# Editing a minibinder against a Clostridium YopX family protein

Target, a YopX family protein from an unclassified Clostridium (possibly one domain of it): MREIKFRVRNFETNKFEDLSNIIITIDGTGLEIYKNDGMVIDNYEINQYTNINDINGIELYEGDIVKCRECNITCKIIFSEGAMYMLEWNDNKWGNNEKHYYGLRAFTLEKVGDIYNNSDLLF

Starting binder, 90 residues: GPEPEGKVYLPIFELDENGNIDNVEMKKIEMTFEEIAEKLKEFENMSDEELLKYGPVPVAYDNPDIRIPPEVEEIMDRVIKRILEVREKQ

Co-folded model of the target and the binder:
């Protein structure tokens, strides 16, 4: 059975929320996120756990930035419309400066950051 | 919905005598999933000694929305796992 885990990036504080301090509700009108004191979080992004851990046992989420250890290439984890988590990278060496995509199990992965704090690693 | 458009490839990462990636043999060769499966079975049938010449053998996509057939994904996962296991024995 896969684990269902999320993390929440709060754009007003520019931090990931501690899940023990928030309530995530889902009903027929949609998703809402509250702090324990009842304040609504209005400006956020939610990332799902991929069910893949990196080489150090760190849980990998959508929006994480990972190093593919076999080829020393840095990739972003995305969720595709094909309902798969994938590695996205721009291959100047092997791909004619085009974006290429691989499954998460294609390489041995090491988390090196996330798109919110470390987007410069993708250039 | 409509089937996503795009190309799939099987890049082959060849390693030099020092274990560094030397060549990406198939980066520009478009293949069908049937052709990819047949190539992956060739790797599955290689000896441990032959497999040491290669890095990962992942399926590459130019469109992330393309779905890999489950039977091809299963073969790919077995080949990748075996390549890693063979390298760990070194």
């Amino acid at each position: 059975m896969r684990e269902i885990k999320f993390r929440v990036r709060n754009f007003e504080t520019n931090k990931f929320e501690d899940l023990s301090n928030i309530i995530i509700t889902i009903d027929g009108t949609g998703l809402e996120i509250y702090k324990n004191d009842g304040m609504v979080i209005d400006n956020y992004e939610i990332n799902q756990y991929t069910n893949i851990n990196d080489i150090n046992g760190i849980e990998l989420y959508e929006g994480d930035i990972v190093k593919c250890r076999e080829c020393n290439i840095t990739c972003k984890i995305i969720f595709s419309e094909g309902a798969m988590y994938m590695l996205e990278w721009n291959d100047n060496k092997w791909g004619n400066n085009e974006k290429h995509y691989y499954g998460l199990r294609a390489f041995t992965l090491e988390k090196v950051g996330d798109i919110y704090n470390n987007s410069d690693l993708l250039f | 919905g409509p089937e996503p458009e795009g190309k799939v490839y099987l890049p082959i990462f060849e390693l030099d005598e020092n274990g560094n990636i030397d060549n990406v043999e198939m980066k520009k060769i478009e293949m069908t999933f049937e052709e990819i499966a047949e190539k992956l079975k060739e790797f599955e049938n290689m000896s441990d000694e032959e497999l040491l010449k290669y890095g990962p053998v992942p399926v590459a996509y130019d469109n992330p929305d393309i779905r890999i057939p489950p039977e091809v994904e299963e073969i790919m996962d077995r080949v990748i796992k075996r390549i890693l296991e063979v390298r760990e024995k070194q």

The site combined an aromatic surface (target Trp94, Tyr102 and Phe107) with a strand edge at target Tyr101, which paired with the backbone of binder Tyr61. A binder loop lay against target Ser80 and Glu81, while the binder's third helix met target Arg105 and Ala106. All structures and binding effects here were predicted computationally, not measured.

## The third helix and the loop beside target Ser80

The first variant carried E73H, replacing a binder helix glutamate that formed a salt bridge with target Arg105. Relative to the starting design, it was predicted to be harmful. No reliable bound arrangement emerged, plausibly because a mostly neutral histidine could not replace the charge pairing.

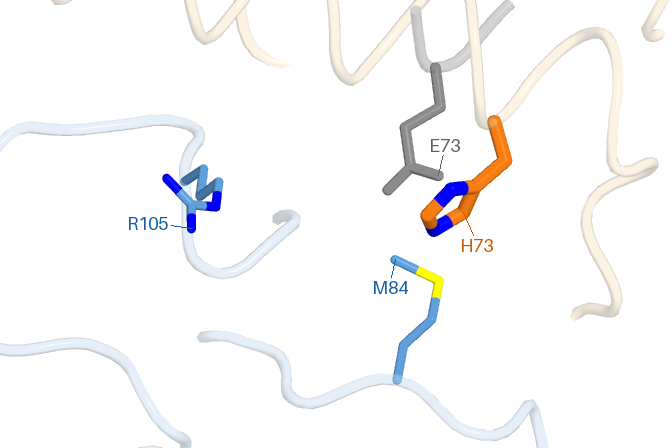
E73H near target Met84 and Arg105, with the old side chain gray, the new one orange and target residues blue. Dashes in these pictures mark polar contacts in a single prediction; the text counts only contacts that most of the models share.

Further along that helix, I80D changed an isoleucine that rested on target Ala106. This was also predicted to be harmful, and the binder's placement became uncertain. A likely reason was the cost of stripping water from a carboxylate beside a nonpolar methyl group.

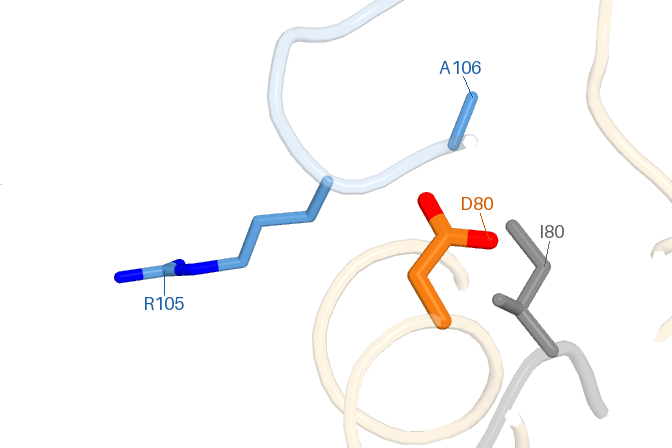
I80D beside target Arg105 and Ala106.

D62N and P64I came together in the loop. Binder Asp62 had only grazed target Lys99 and Tyr101, whereas Pro64 lay against target Ile78 and Tyr101 and hydrogen-bonded through its backbone to target Ser80. The pair was predicted to be harmful, leaving no dependable complex. Losing proline's rigidity may have loosened the loop, though neither edit was tested alone.

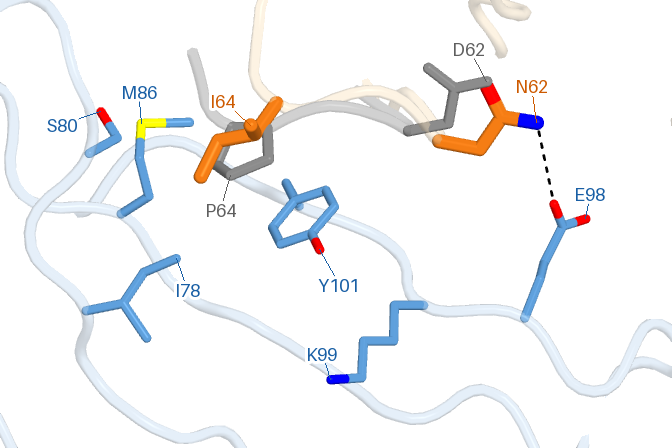
P64I and D62N with target Ile78, Ser80, Lys99 and Tyr101.

The next variant combined D65S with I80W. Binder Asp65 had hydrogen-bonded to the backbone of target Glu81, close to that residue's negative charge, and binder Ile80 had touched target Ala106. The combination was predicted to be harmless but brought no gain, so it was not kept. Ser65 hydrogen-bonded to target Glu81, Trp80 reached target Glu70, and binder Pro64 lost touch with target Ile78. These gains and losses may have cancelled.

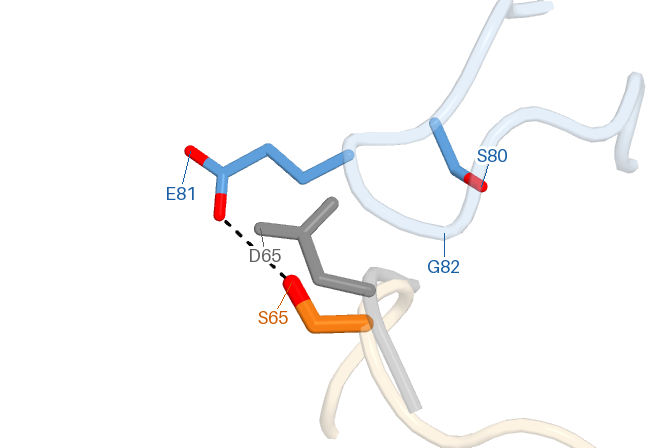
D65S beside target Ser80, Glu81 and Gly82.

E73H returned alongside I66T, altering both the bridge to target Arg105 and a loop isoleucine that brushed target Met84. The predicted effect was very harmful, with no trustworthy docking. Since E73H alone had cost less, Thr66 probably added damage, perhaps by weakening the loop's own packing.

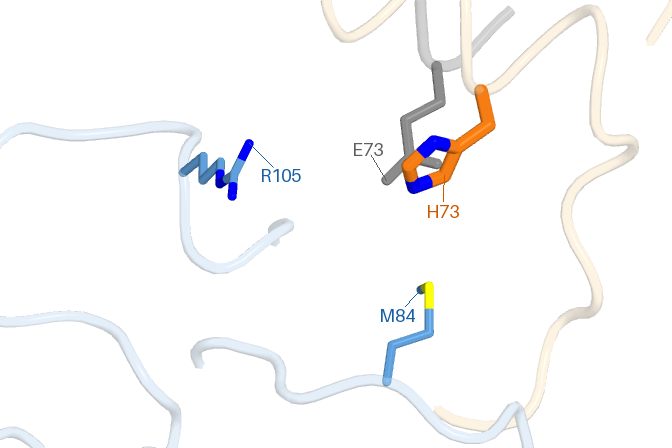
E73H with target Met84 and Arg105.

## The loops around the binder's third strand

P56L replaced a proline lying on target Glu70 and Phe107, while R67K replaced an arginine that skimmed target Gly82. Together they were predicted to be very harmful. The binder could not be placed with confidence, so crowding by the larger leucine was only a possible explanation.

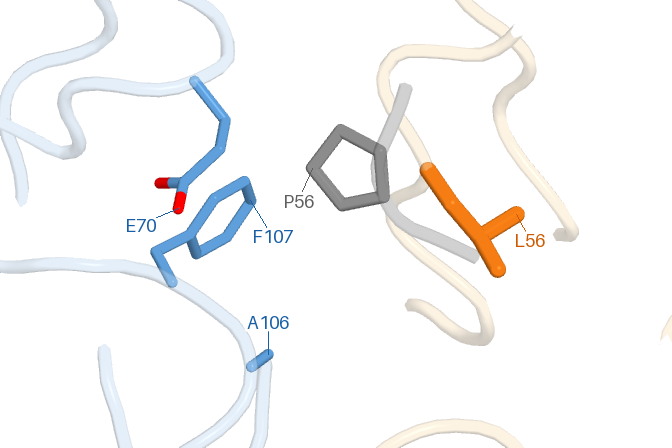
P56L near target Glu70, Ala106 and Phe107.

Another variant paired P64I with I66Y, changing the proline on target Ile78 and Tyr101 and the isoleucine near target Met84. It came out as very harmful in the prediction, without a settled interface. The loss exceeded that from P64I with D62N, hinting that the bulky tyrosine suited this loop poorly.

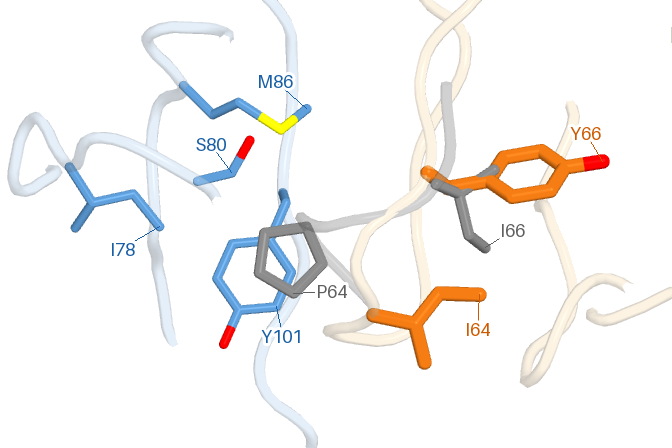
P64I and I66Y, laid onto the earlier design's pose, with target Ile78, Ser80, Met86 and Tyr101.

P56D then changed only the proline against target Glu70 and Phe107. Aspartate was predicted to be harmful there, and its contacts could not be assigned reliably. An acid would probably have been unwelcome between a glutamate and an aromatic ring.

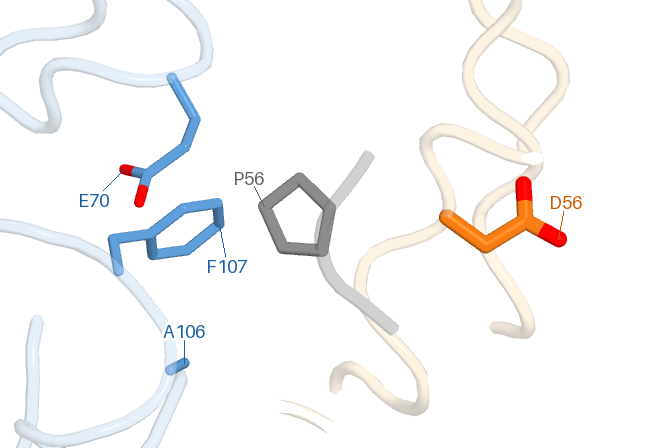
P56D, overlaid on the earlier design's pose, with target Glu70, Ala106 and Phe107.

I21R and P64K put positive charges in two loops. Binder Ile21 had touched target Cys71 and Trp94, and binder Pro64 had covered target Ile78 and Tyr101. The variant was predicted to be harmful and gave no convincing complex. Either charge may have been a poor match for these largely nonpolar patches.

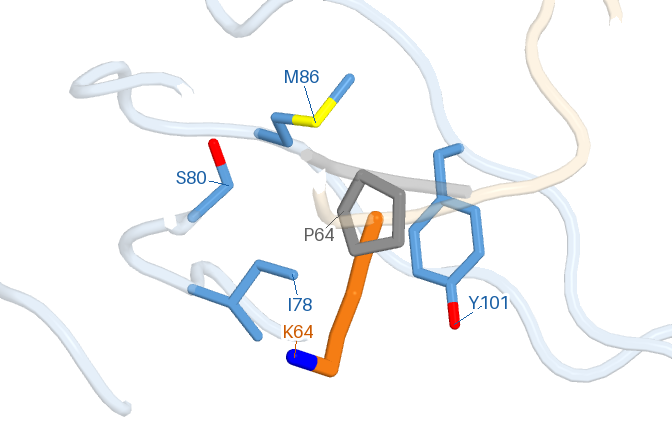
P64K among target Ile78, Ser80, Met86 and Tyr101.

I21E placed an acid at the contact with target Cys71 and Trp94, while D65N neutralized the aspartate beside target Glu81. This pair, too, was harmful by prediction, with the binding geometry unresolved. Any relief of repulsion at binder position 65 may have been outweighed by losing the hydrophobic Ile21.

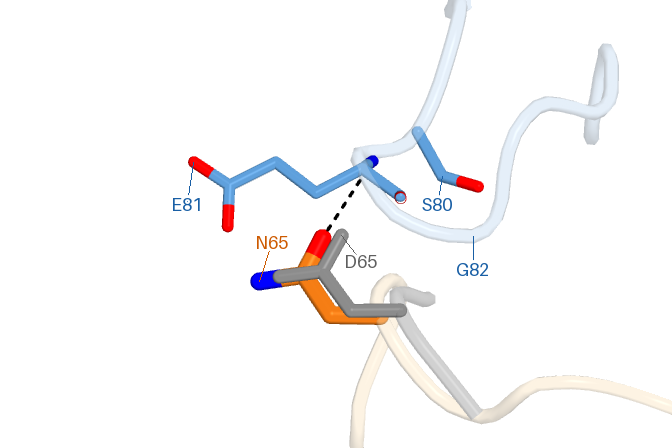
D65N next to target Ser80, Glu81 and Gly82.

D62Y, on its own, replaced the aspartate at the fringe of target Lys99 and Tyr101. It was predicted to be very harmful, and no credible placement remained. The aspartate's faint contacts did not explain so large an effect.

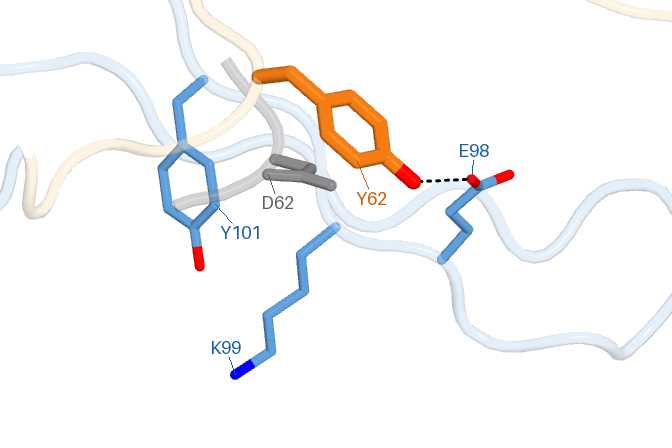
D62Y near target Glu98, Lys99 and Tyr101.

## The strands facing target Tyr101 and Tyr102

In the binder's first strand, P11M replaced a proline that scarcely reached target Tyr102. The edit was predicted to be very helpful, and this variant displaced the starting sequence as the best design so far. Met11 packed against target Tyr102, and binder Phe13 took over the contact with target Cys71 from binder Ile21. Methionine's flexible, nonpolar side chain probably filled space beside the ring, and restoring a backbone NH may also have steadied the strand.

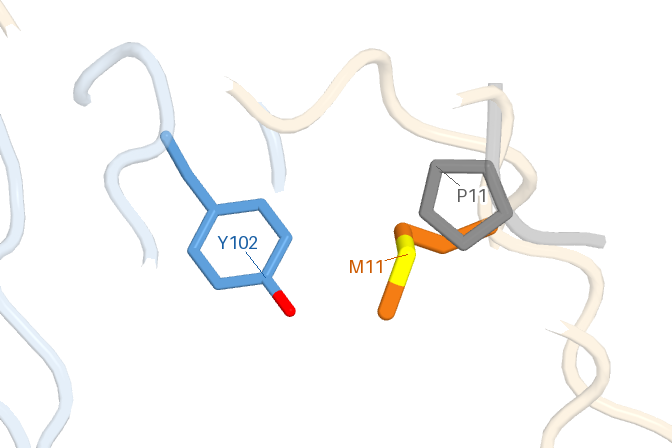
P11M beside target Tyr102.

On that background, M11P reversed the edit at target Tyr102, and P58W replaced a proline nestled among target Tyr102, Ala106 and Phe107. The prediction was that this would be very harmful, and the interface was left undefined. Giving up Met11 could have accounted for much of the loss, so tryptophan's share was unclear.

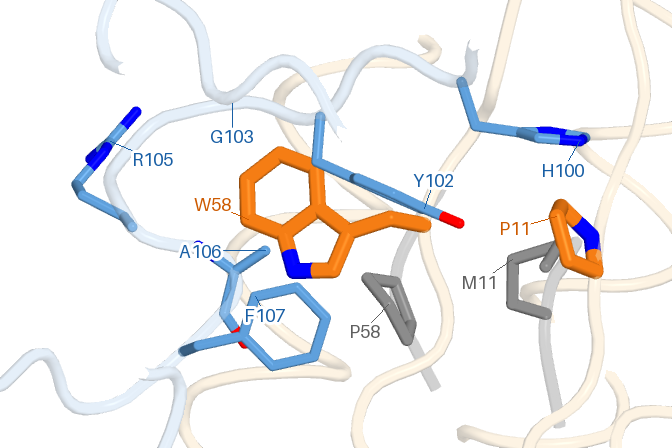
P58W and M11P with target His100, Tyr102, Ala106 and Phe107.

F13L shrank the side chain contacting target Cys71, Trp94 and Phe107, while V59Y enlarged a valine that lightly touched target Tyr101 and Tyr102. Against the best design so far, they were predicted to be very harmful. With no reliable complex to inspect, lost aromatic packing and crowding by tyrosine both remained plausible.

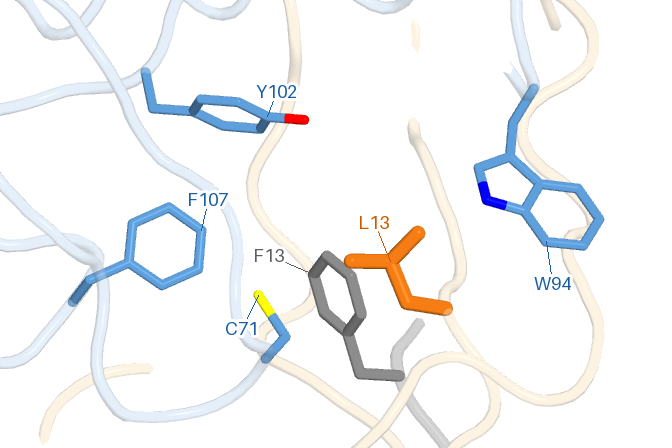
F13L among target Cys71, Trp94, Tyr102 and Phe107.

Y61V and M76E followed. Binder Tyr61 had leaned on target Met86 and Tyr101 while pairing with the latter's backbone, and binder Met76 had made no lasting target contact. Predicted to be helpful, both edits joined Met11 in the best design so far. Val61 gave up target Met86 but kept both interactions with Tyr101, and Glu76 met target Ala106 in place of binder Pro58 and Ile80. Binder Ile80 and Ile21 gained target Glu70 and Asn72, respectively, and the charge of binder Asp65 no longer sat close to target Glu81. Valine's preference for strands may have supported the pairing, but either edit could have driven the gain.

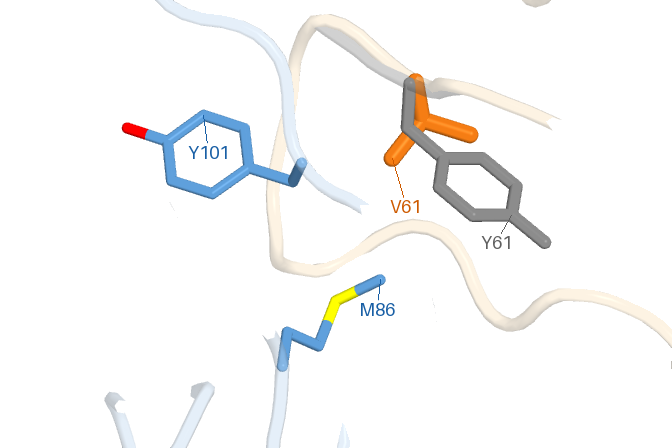
Y61V with target Met86 and Tyr101.

## The rim, from target Phe107 to Glu81

P56A trimmed the proline that by then touched target Glu70, Cys71 and Phe107, and V72L changed a helix residue with no persistent target contact. This pair was predicted to be helpful and was carried forward. Ala56 retained only target Phe107, and Leu72 still had no steady partner on the target. Binder Tyr9 gained target His100 and binder Phe13 gained target Ile73, while binder Ile21 lost a contact with target Glu70 and binder Asp65 again approached the charge of target Glu81. A small, uncharged residue at position 56 may have let the first strand settle closer, although Leu72 could have acted through the binder's fold.

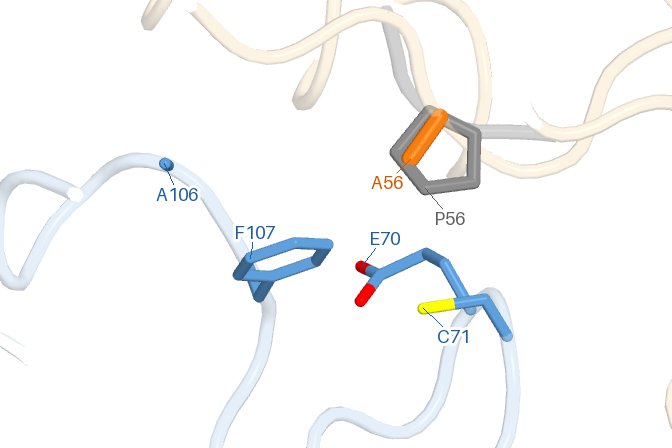
P56A near target Glu70, Cys71, Ala106 and Phe107.

D65H and E76W removed two binder acids, one bonded to the backbone of target Glu81 and the other resting on target Ala106. The result was predicted to be harmful. His65 still touched target Glu81 but hydrogen-bonded to target Ser80 instead, and Trp76 stayed on target Ala106. Contact with target Glu70 passed from binder Ile80 to Ala56. The lost backbone bond, or reduced negative charge near target Arg105, might have been responsible.

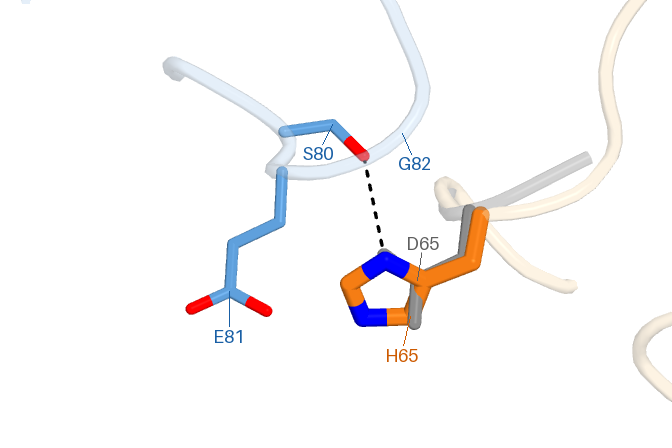
D65H alongside target Ser80, Glu81 and Gly82.

D62H revisited the aspartate that grazed target Lys99 and Tyr101. It was predicted to be harmless, with essentially no change, and was not adopted. His62 made only glancing contact with those residues and target Glu98. The acid thus seemed dispensable here, and the contacts did not reveal why tyrosine had fared so differently on the starting design.

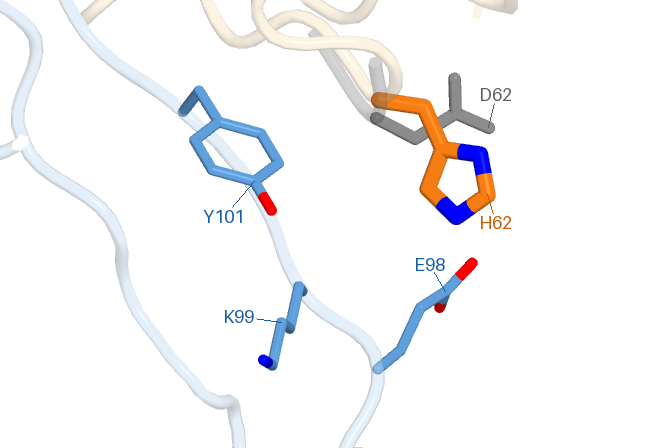
D62H with target Glu98, Lys99 and Tyr101.

V24F enlarged a valine on target Cys71 and Trp94, and P64D replaced the proline at target Ile78, Ser80 and Tyr101. These were predicted to be very harmful, yielding no well-defined complex. Phenylalanine may have been too large, or aspartate too polar and flexible to stand in for proline.

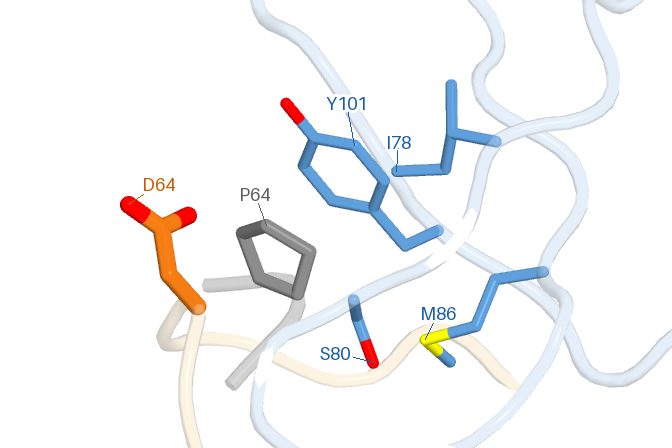
P64D, superimposed on the earlier design's pose, with target Ile78, Ser80, Met86 and Tyr101.

## The whole interface

The best design overall carried P11M, P56A, Y61V, V72L and M76E. Together these were predicted to be very helpful relative to the start, and the interface was modelled with confidence.

Final binder: GPEPEGKVYLMIFELDENGNIDNVEMKKIEMTFEEIAEKLKEFENMSDEELLKYGAVPVAVDNPDIRIPPELEEIEDRVIKRILEVREKQ

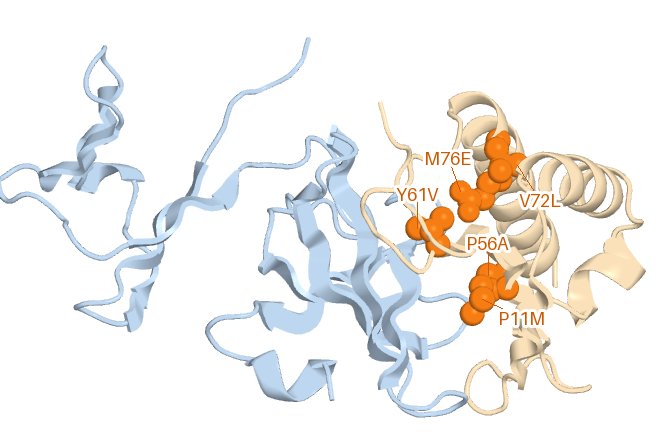
The final complex, with the target pale blue, the binder pale orange and side chains differing from the start as orange spheres.

The predictions favored nonpolar coverage of the target's aromatic surface. The clearest case was binder Met11 on target Tyr102 and, in the final complex, His100. Around it, binder Phe13, Val24 and Met26 covered target Trp94, while compact Ala56, Pro58 and Ala60 lay on target Phe107 or Tyr102. At binder position 61, valine sufficed to maintain backbone pairing with target Tyr101.

At the edges, the favored design kept binder Pro64 against target Ile78, a hydrogen-bonding residue at 65, and Lys28 bridging to target Glu98. In the helix, the predictions preferred a nonpolar residue at binder position 80 and glutamate over histidine at 73, although the latter's original salt bridge was absent from the final interface.

They argued against aspartate at binder positions 56 and 80 and tyrosine at 62. Replacing binder Pro64 or Ile66, charging Ile21, shrinking Phe13, or putting bulky residues at 24, 56, 58 or 59 also looked unfavorable, but those cautions rested only on paired edits.